The target is a subtilisin inhibitor-like protein from Actinomycetes.

Target sequence: MHANQLSGALLAALVGASALSGCSAQGNSESDAAGAAAVRFSSVTQTDAATACHLLAPQTASELEKGSGSCGRGLTAADPPAGGALRAVEVYGLDAIVRLDGDTVFLARFEKGWRVTAAGCTPQPNGPYECDIKGG

Starting minibinder sequence: MTLREVLEALVQAMKEGKLEDGEVDEAFKQEINKAMEPLSKEEAKKIIEEVLKEAKAEGEVDIDALVDYLMFAFQYHFGPQPGLKFNVN

All structures and binding changes described here are a computational model's predictions, not experimental observations.

With the starting design as the baseline, what happens if the binder receives F72V in helix 4 and P80V in the following loop?

Prediction: The calculation disfavors this mutant. In the baseline, F72 rests against target Y92, D95, I97 and F106, while P80 only grazes target R99 and Y129. Valine may be too short to replace the ring, but the mutant cannot be placed reliably, and either edit could be responsible.

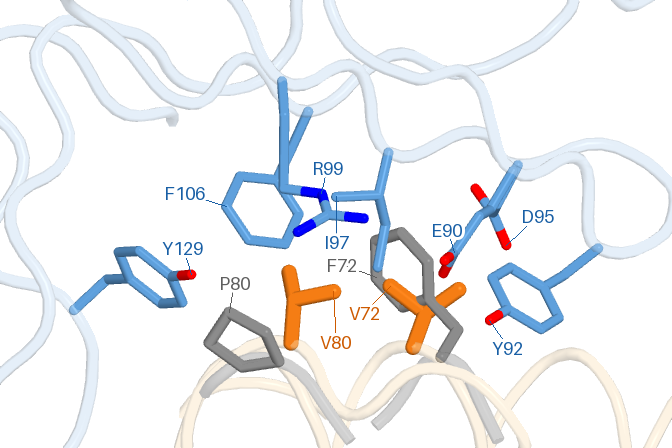
F72V and P80V near target Y92, I97, R99 and F106, with old side chains gray, new ones orange and target residues blue. The close-ups each come from a single predicted structure, whose polar contacts are dashed; the text follows the consensus of the predictions, so the two can differ.

What about F72G on its own?

Prediction: This edit is expected to reduce affinity. Glycine removes the side chain that covers the largely hydrophobic target patch around Y92, I97 and F106, and it also tends to destabilize helices. Either effect could matter, though there is no dependable model of the new complex.

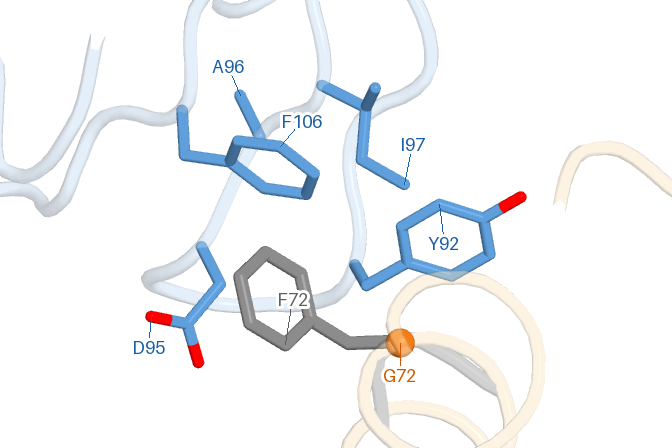
F72G, laid onto the baseline pose, beside target Y92, D95, I97 and F106.

How does the binder respond to K29Y in helix 2 with M71W in helix 4?

Prediction: The pair is disfavored by the calculation. Tyrosine cannot keep K29's salt bridge to target D95, and tryptophan may be too bulky where M71 meets target Y92. The mutant's placement is uncertain, so both explanations are tentative.

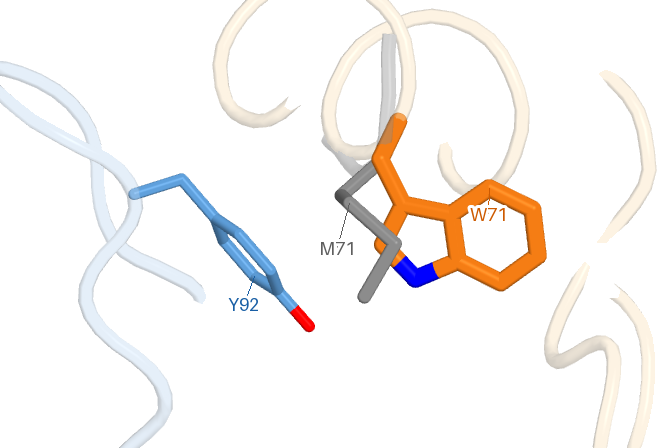
M71W beside target Y92.

What follows from M71I and Y76W, both in helix 4?

Prediction: Together they are expected to enhance affinity greatly, and both enter the baseline. I71 keeps methionine's contact with target Y92. W76 preserves tyrosine's packing against target F106 and P128 and its backbone hydrogen bond to Y129, while adding packing against Y129 and C131. The larger ring plausibly fills this surface better. However, the pose shifts and binder Q75 gains a hydrogen bond to target R99, and neither edit can take sole credit.

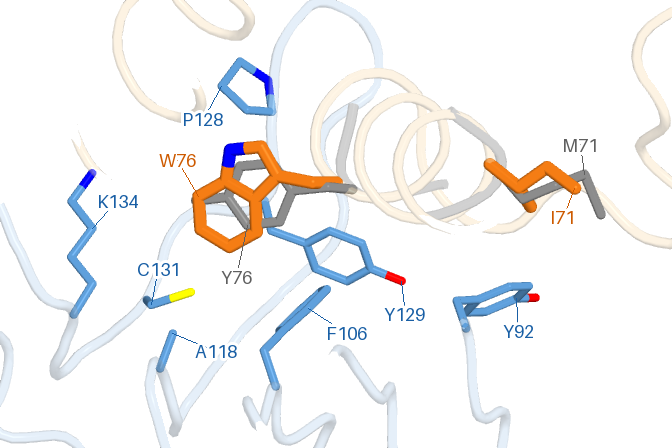
M71I and Y76W with target Y92, F106, P128, Y129 and C131.

Suppose this baseline takes D68V in helix 4 and P80Y in the loop. What then?

Prediction: The calculation strongly disfavors the mutant. Beforehand, D68 lies against target Y92 and P80 against target R99. Afterward, no reliable arrangement emerges, so we cannot tell whether losing the aspartate or the rigid proline matters more.

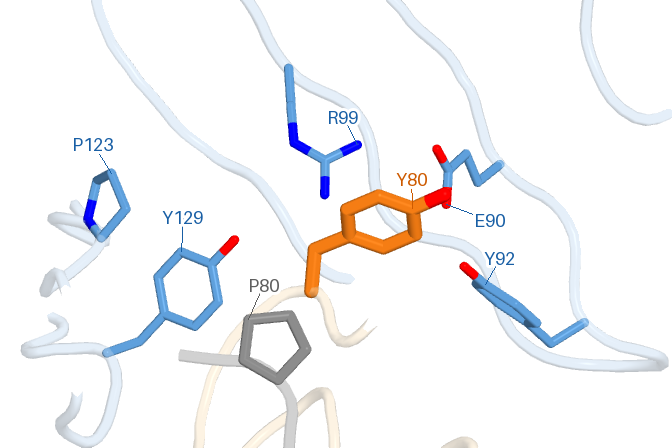
P80Y near target R99, P123 and Y129.

How does E23Y in helix 2 fare alongside F72L?

Prediction: Affinity is expected to fall. Y23 keeps glutamate's contact with target L94 and adds A108. L72 still meets target Y92, D95 and I97 but loses F106, and the pose shifts. Hydrophobic character at position 72 may be insufficient without phenylalanine's reach, although E23Y could contribute to the loss.

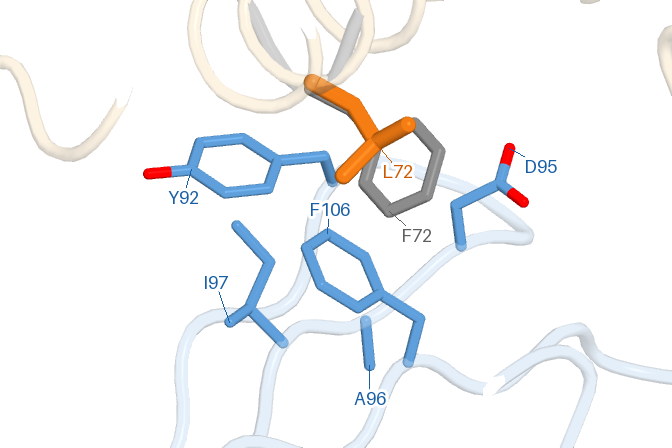
F72L among target Y92, D95, I97 and F106.

What do the neighboring helix 4 edits Q75L and W76V do?

Prediction: They are expected to reduce affinity sharply. L75 packs against target Y92 and I97 but cannot make glutamine's hydrogen bonds to E90, Y92 and R99. V76 only skims the surface that tryptophan covers and loses the backbone bond to target Y129. The binder shifts, and its P80 leaves target R99. Lost polar bonds and lost packing may both count.

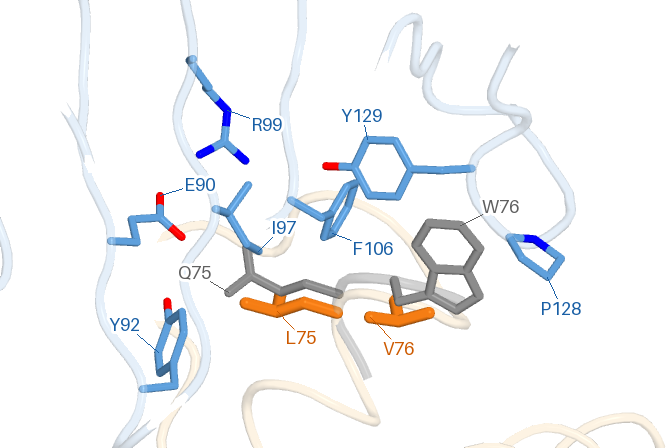
Q75L and W76V with target E90, Y92, R99, F106 and Y129.

And if F72I is paired with P80Q?

Prediction: This mutant is heavily disfavored by the calculation. The edits replace the ring lying between target Y92 and F106 and the proline touching target R99. The new contacts are unresolved, but isoleucine, like valine, branches near the backbone and probably mimics a flat ring poorly.

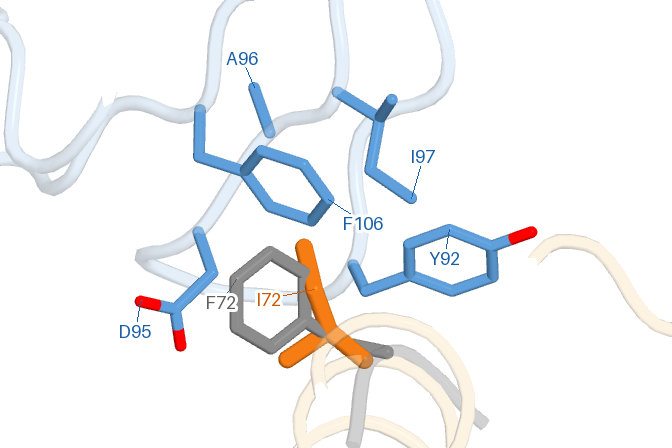
F72I beside target Y92, D95, I97 and F106.

What is the effect of D68I alone?

Prediction: A large reduction in affinity is expected. D68 contacts target Y92 in the baseline, whereas the mutant has no trustworthy placement. Together with the mutant containing D68V, this suggests that a branched hydrophobic residue suits the position poorly, even beside an aromatic ring.

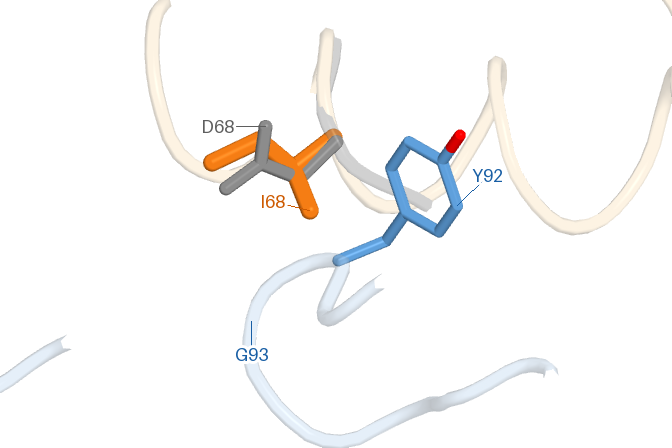
D68I, laid onto the baseline pose, near target Y92 and G93.

One step along helix 4, what does Y69L do?

Prediction: The calculation disfavors it by a wide margin. Y69 only brushes target D95, and the leucine mutant cannot be positioned with confidence, so the contacts do not explain the result. Perhaps the tyrosine supports the binder's own fold.

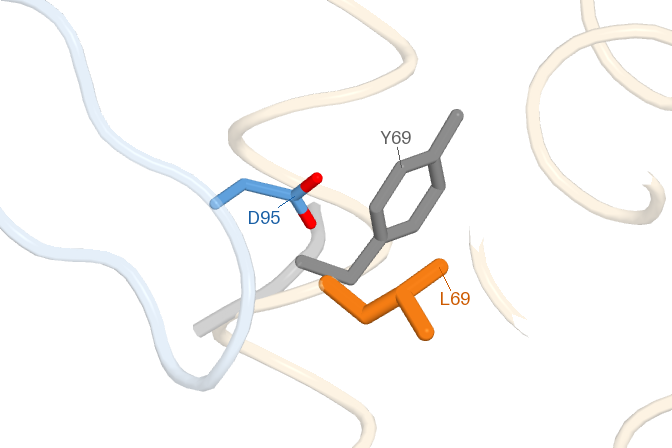
Y69L near target D95.

What happens when D25R reverses a charge on helix 2?

Prediction: The edit is strongly favored by the calculation and joins the baseline. D25 has no consistent partner, and in the starting design it sits near the similarly charged target D95. R25 lies against target L94 and hydrogen-bonds to the backbone of target R109. Its length and positive charge probably suit this region. Elsewhere, binder E23 gains contact with target P58, while binder Q75 loses its bonds to target E90 and R99.

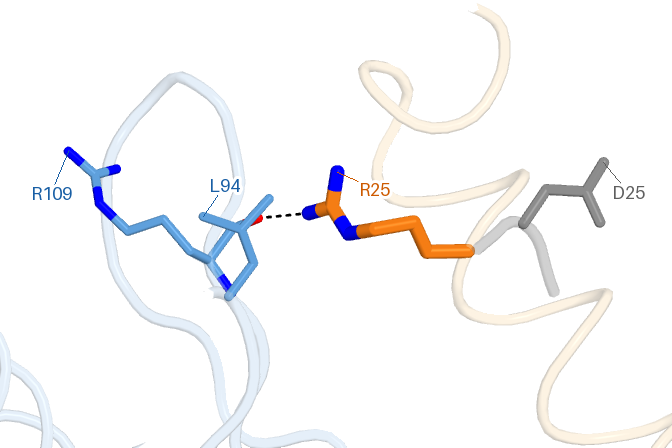
D25R with target L94 and R109.

How about shrinking two side chains, with N33S in helix 2 and F78V in helix 4?

Prediction: The pair is expected to enhance affinity, and both edits are carried forward. Position 33 loosens its contact with target P128, and position 78 loses a faint one with target G127. Binder R25 gains a hydrogen bond to the target L94 backbone and packing against D95, while binder K29 loses its salt bridge. The smaller residues may let the helices settle differently, since their own contacts do not explain the gain.

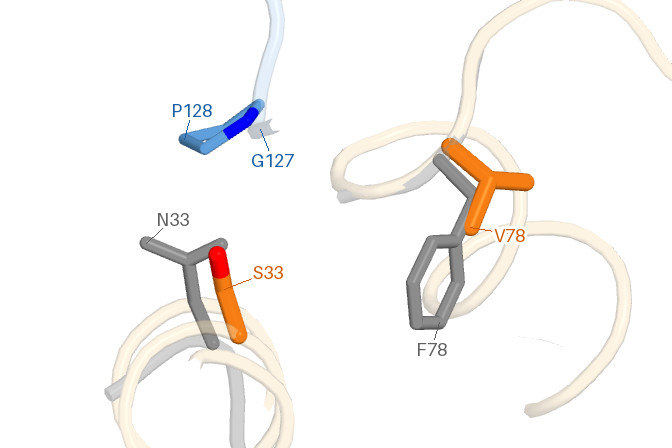
N33S and F78V near target G127 and P128.

What comes of L19E in a loop together with H77A in helix 4?

Prediction: Affinity is expected to stay about the same, so the baseline stands. Position 19 hardly reaches target L94 with either residue, and position 77 trades packing against target G127 for a light touch on P128. Binder W76 loses its backbone bond to target Y129, but gains elsewhere, including a hydrogen bond from binder Q30 to target Q59, may compensate.

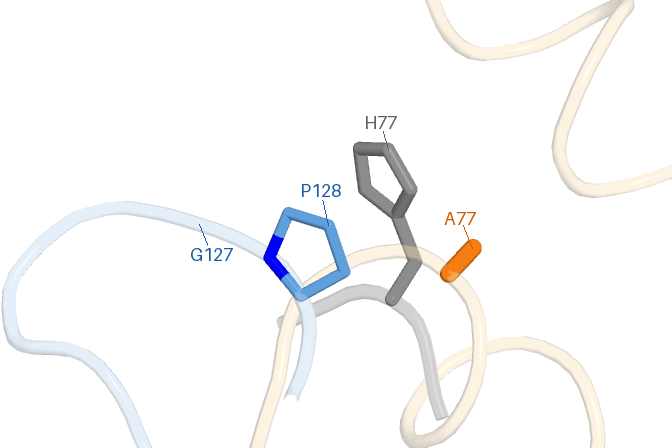
H77A beside target G127 and P128.

Where does S33L with Q75R leave the binder?

Prediction: Its computed affinity drops steeply. R75 forms a salt bridge with target E90 but gives up glutamine's hydrogen bond to Y92 and packing against I97. L33 finds no lasting partner, and binder R25 loses its salt bridge to target D95 as binder K29 regains one. A new charge pair apparently need not repay the contacts it displaces.

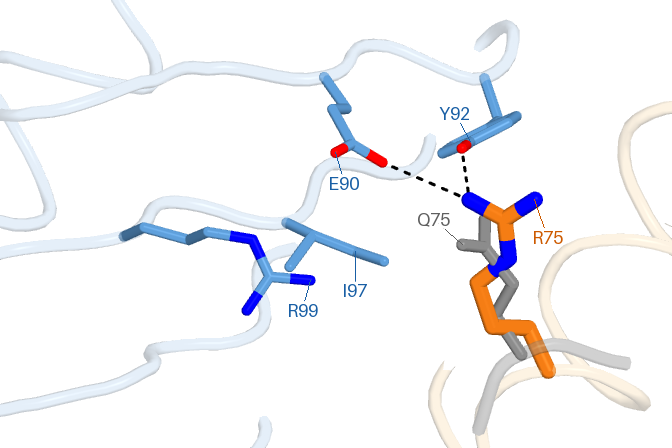
Q75R with target E90, Y92, I97 and R99.

What if leucine goes into both helices, as E23L and W76L?

Prediction: The combination is strongly disfavored by the calculation. L23 keeps target P58 but loses F110. L76 retains only target F106, giving up A118, P128, C131 and Y129, including the backbone bond. Binder R25 also loses contacts. As with the mutant containing W76V, the result suggests that position 76 needs a broad ring.

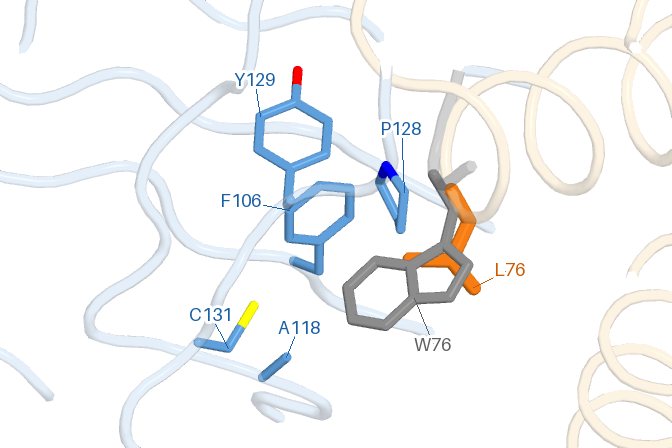
W76L among target F106, A118, P128, Y129 and C131.

Does replacing two glutamates, through E20A in a loop and E23R, make a difference?

Prediction: The calculation has no clear preference, and neither edit is kept. Position 20 remains at the fringe of target L94, while R23 holds target P58 and releases F110. These acidic side chains seem to contribute little.

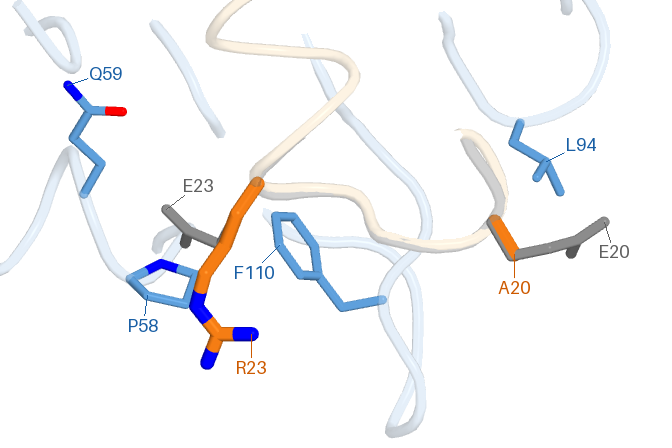
E20A and E23R near target P58, L94 and F110.

How does the loop after helix 4 take G79I and P80D?

Prediction: These edits are expected to reduce affinity substantially. Position 79 makes only glancing contacts before and after. D80 exchanges proline's packing against target P123 for a salt bridge with R99, but also approaches the negatively charged target E90. Repulsion, an altered loop shape and the contacts lost by binder R25 could all contribute.

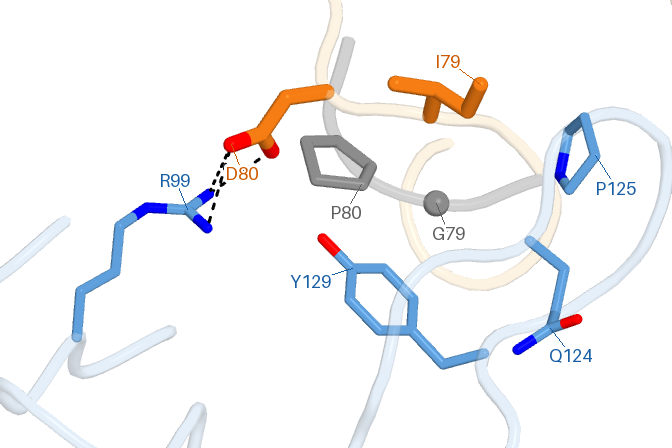
G79I and P80D, with the old binder laid onto the new pose, near target R99, Q124, P125 and Y129.

What should we expect from R25K with P80N?

Prediction: The calculation heavily disfavors them. K25 keeps the salt bridge to target D95 and the bond to the L94 backbone, but loses packing against both and the bond to the R109 backbone. N80 leaves target P123 and hydrogen-bonds to R99. Arginine's broad, hydrogen-bonding tip may offer more than charge alone, though the loss of proline could also be responsible.

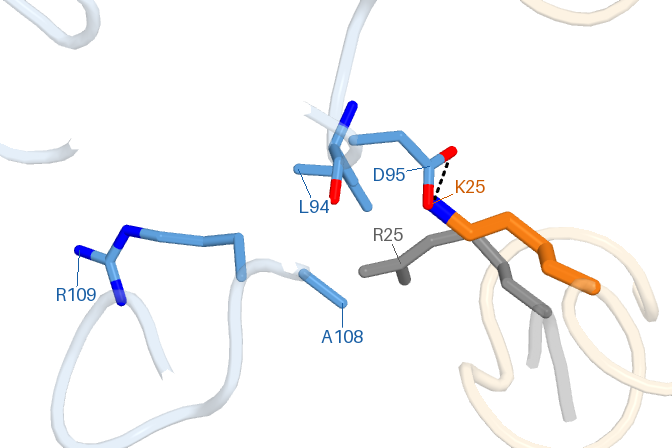
R25K with target L94, D95 and R109.

What results from E23R with Q30Y, both in helix 2?

Prediction: Little change in affinity is expected, and the baseline is retained. R23 loses target P58 and only grazes F110. Where glutamine makes faint contact, Y30 lies against target G135 and G136 and hydrogen-bonds to their backbone. These additions bring no net benefit, perhaps because fixing a flexible chain end in place has a cost.

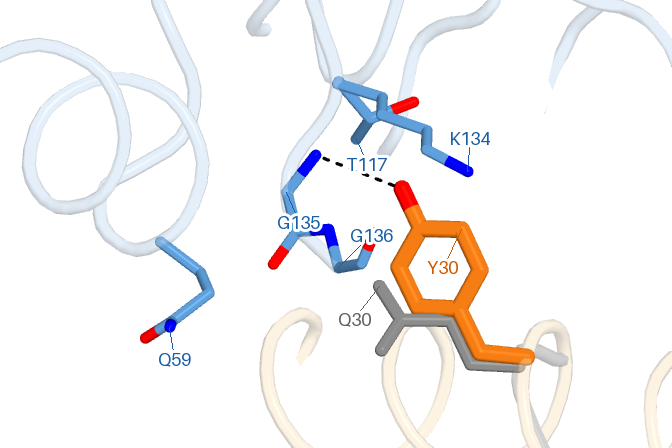
Q30Y near target Q59, G135 and G136.

The best design overall carries D25R, N33S, M71I, Y76W and F78V. Its interface is modelled with confidence, and the calculation strongly favors it over the start.

Final sequence: MTLREVLEALVQAMKEGKLEDGEVREAFKQEISKAMEPLSKEEAKKIIEEVLKEAKAEGEVDIDALVDYLIFAFQWHVGPQPGLKFNVN

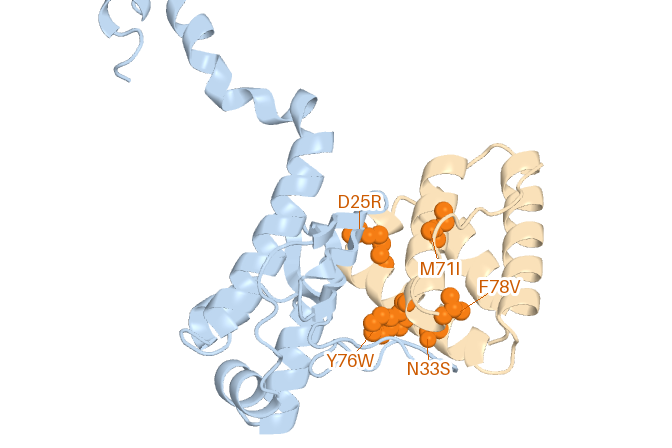
The final complex, with the target pale blue, the binder pale orange and side chains that differ from the start as orange spheres.

What, then, does this target want from a binder? The predictions favor an aromatic core on helix 4, with phenylalanine at 72 against target Y92, I97 and F106, and tryptophan at 76 across target F106, P128, Y129 and C131. Around target Y92, they favor a binder with aspartate at 68, a moderately sized hydrophobic residue at 71 and a hydrogen-bonding glutamine at 75, and they favor keeping binder Y69 despite its slight contact. On helix 2, they favor arginine at 25, which pairs with target D95 and reaches the backbone of L94 and R109. Smaller residues at 33 and 78 are favored as a pair, while positions 19, 20, 23, 30 and 77 appear more tolerant.

The predictions argue against smaller, nonaromatic residues at 72 or 76 and branched hydrophobic residues at 68. Every mutant replacing binder Q75 or P80 is also disfavored, even when it gains a salt bridge, although neither position is ever edited alone.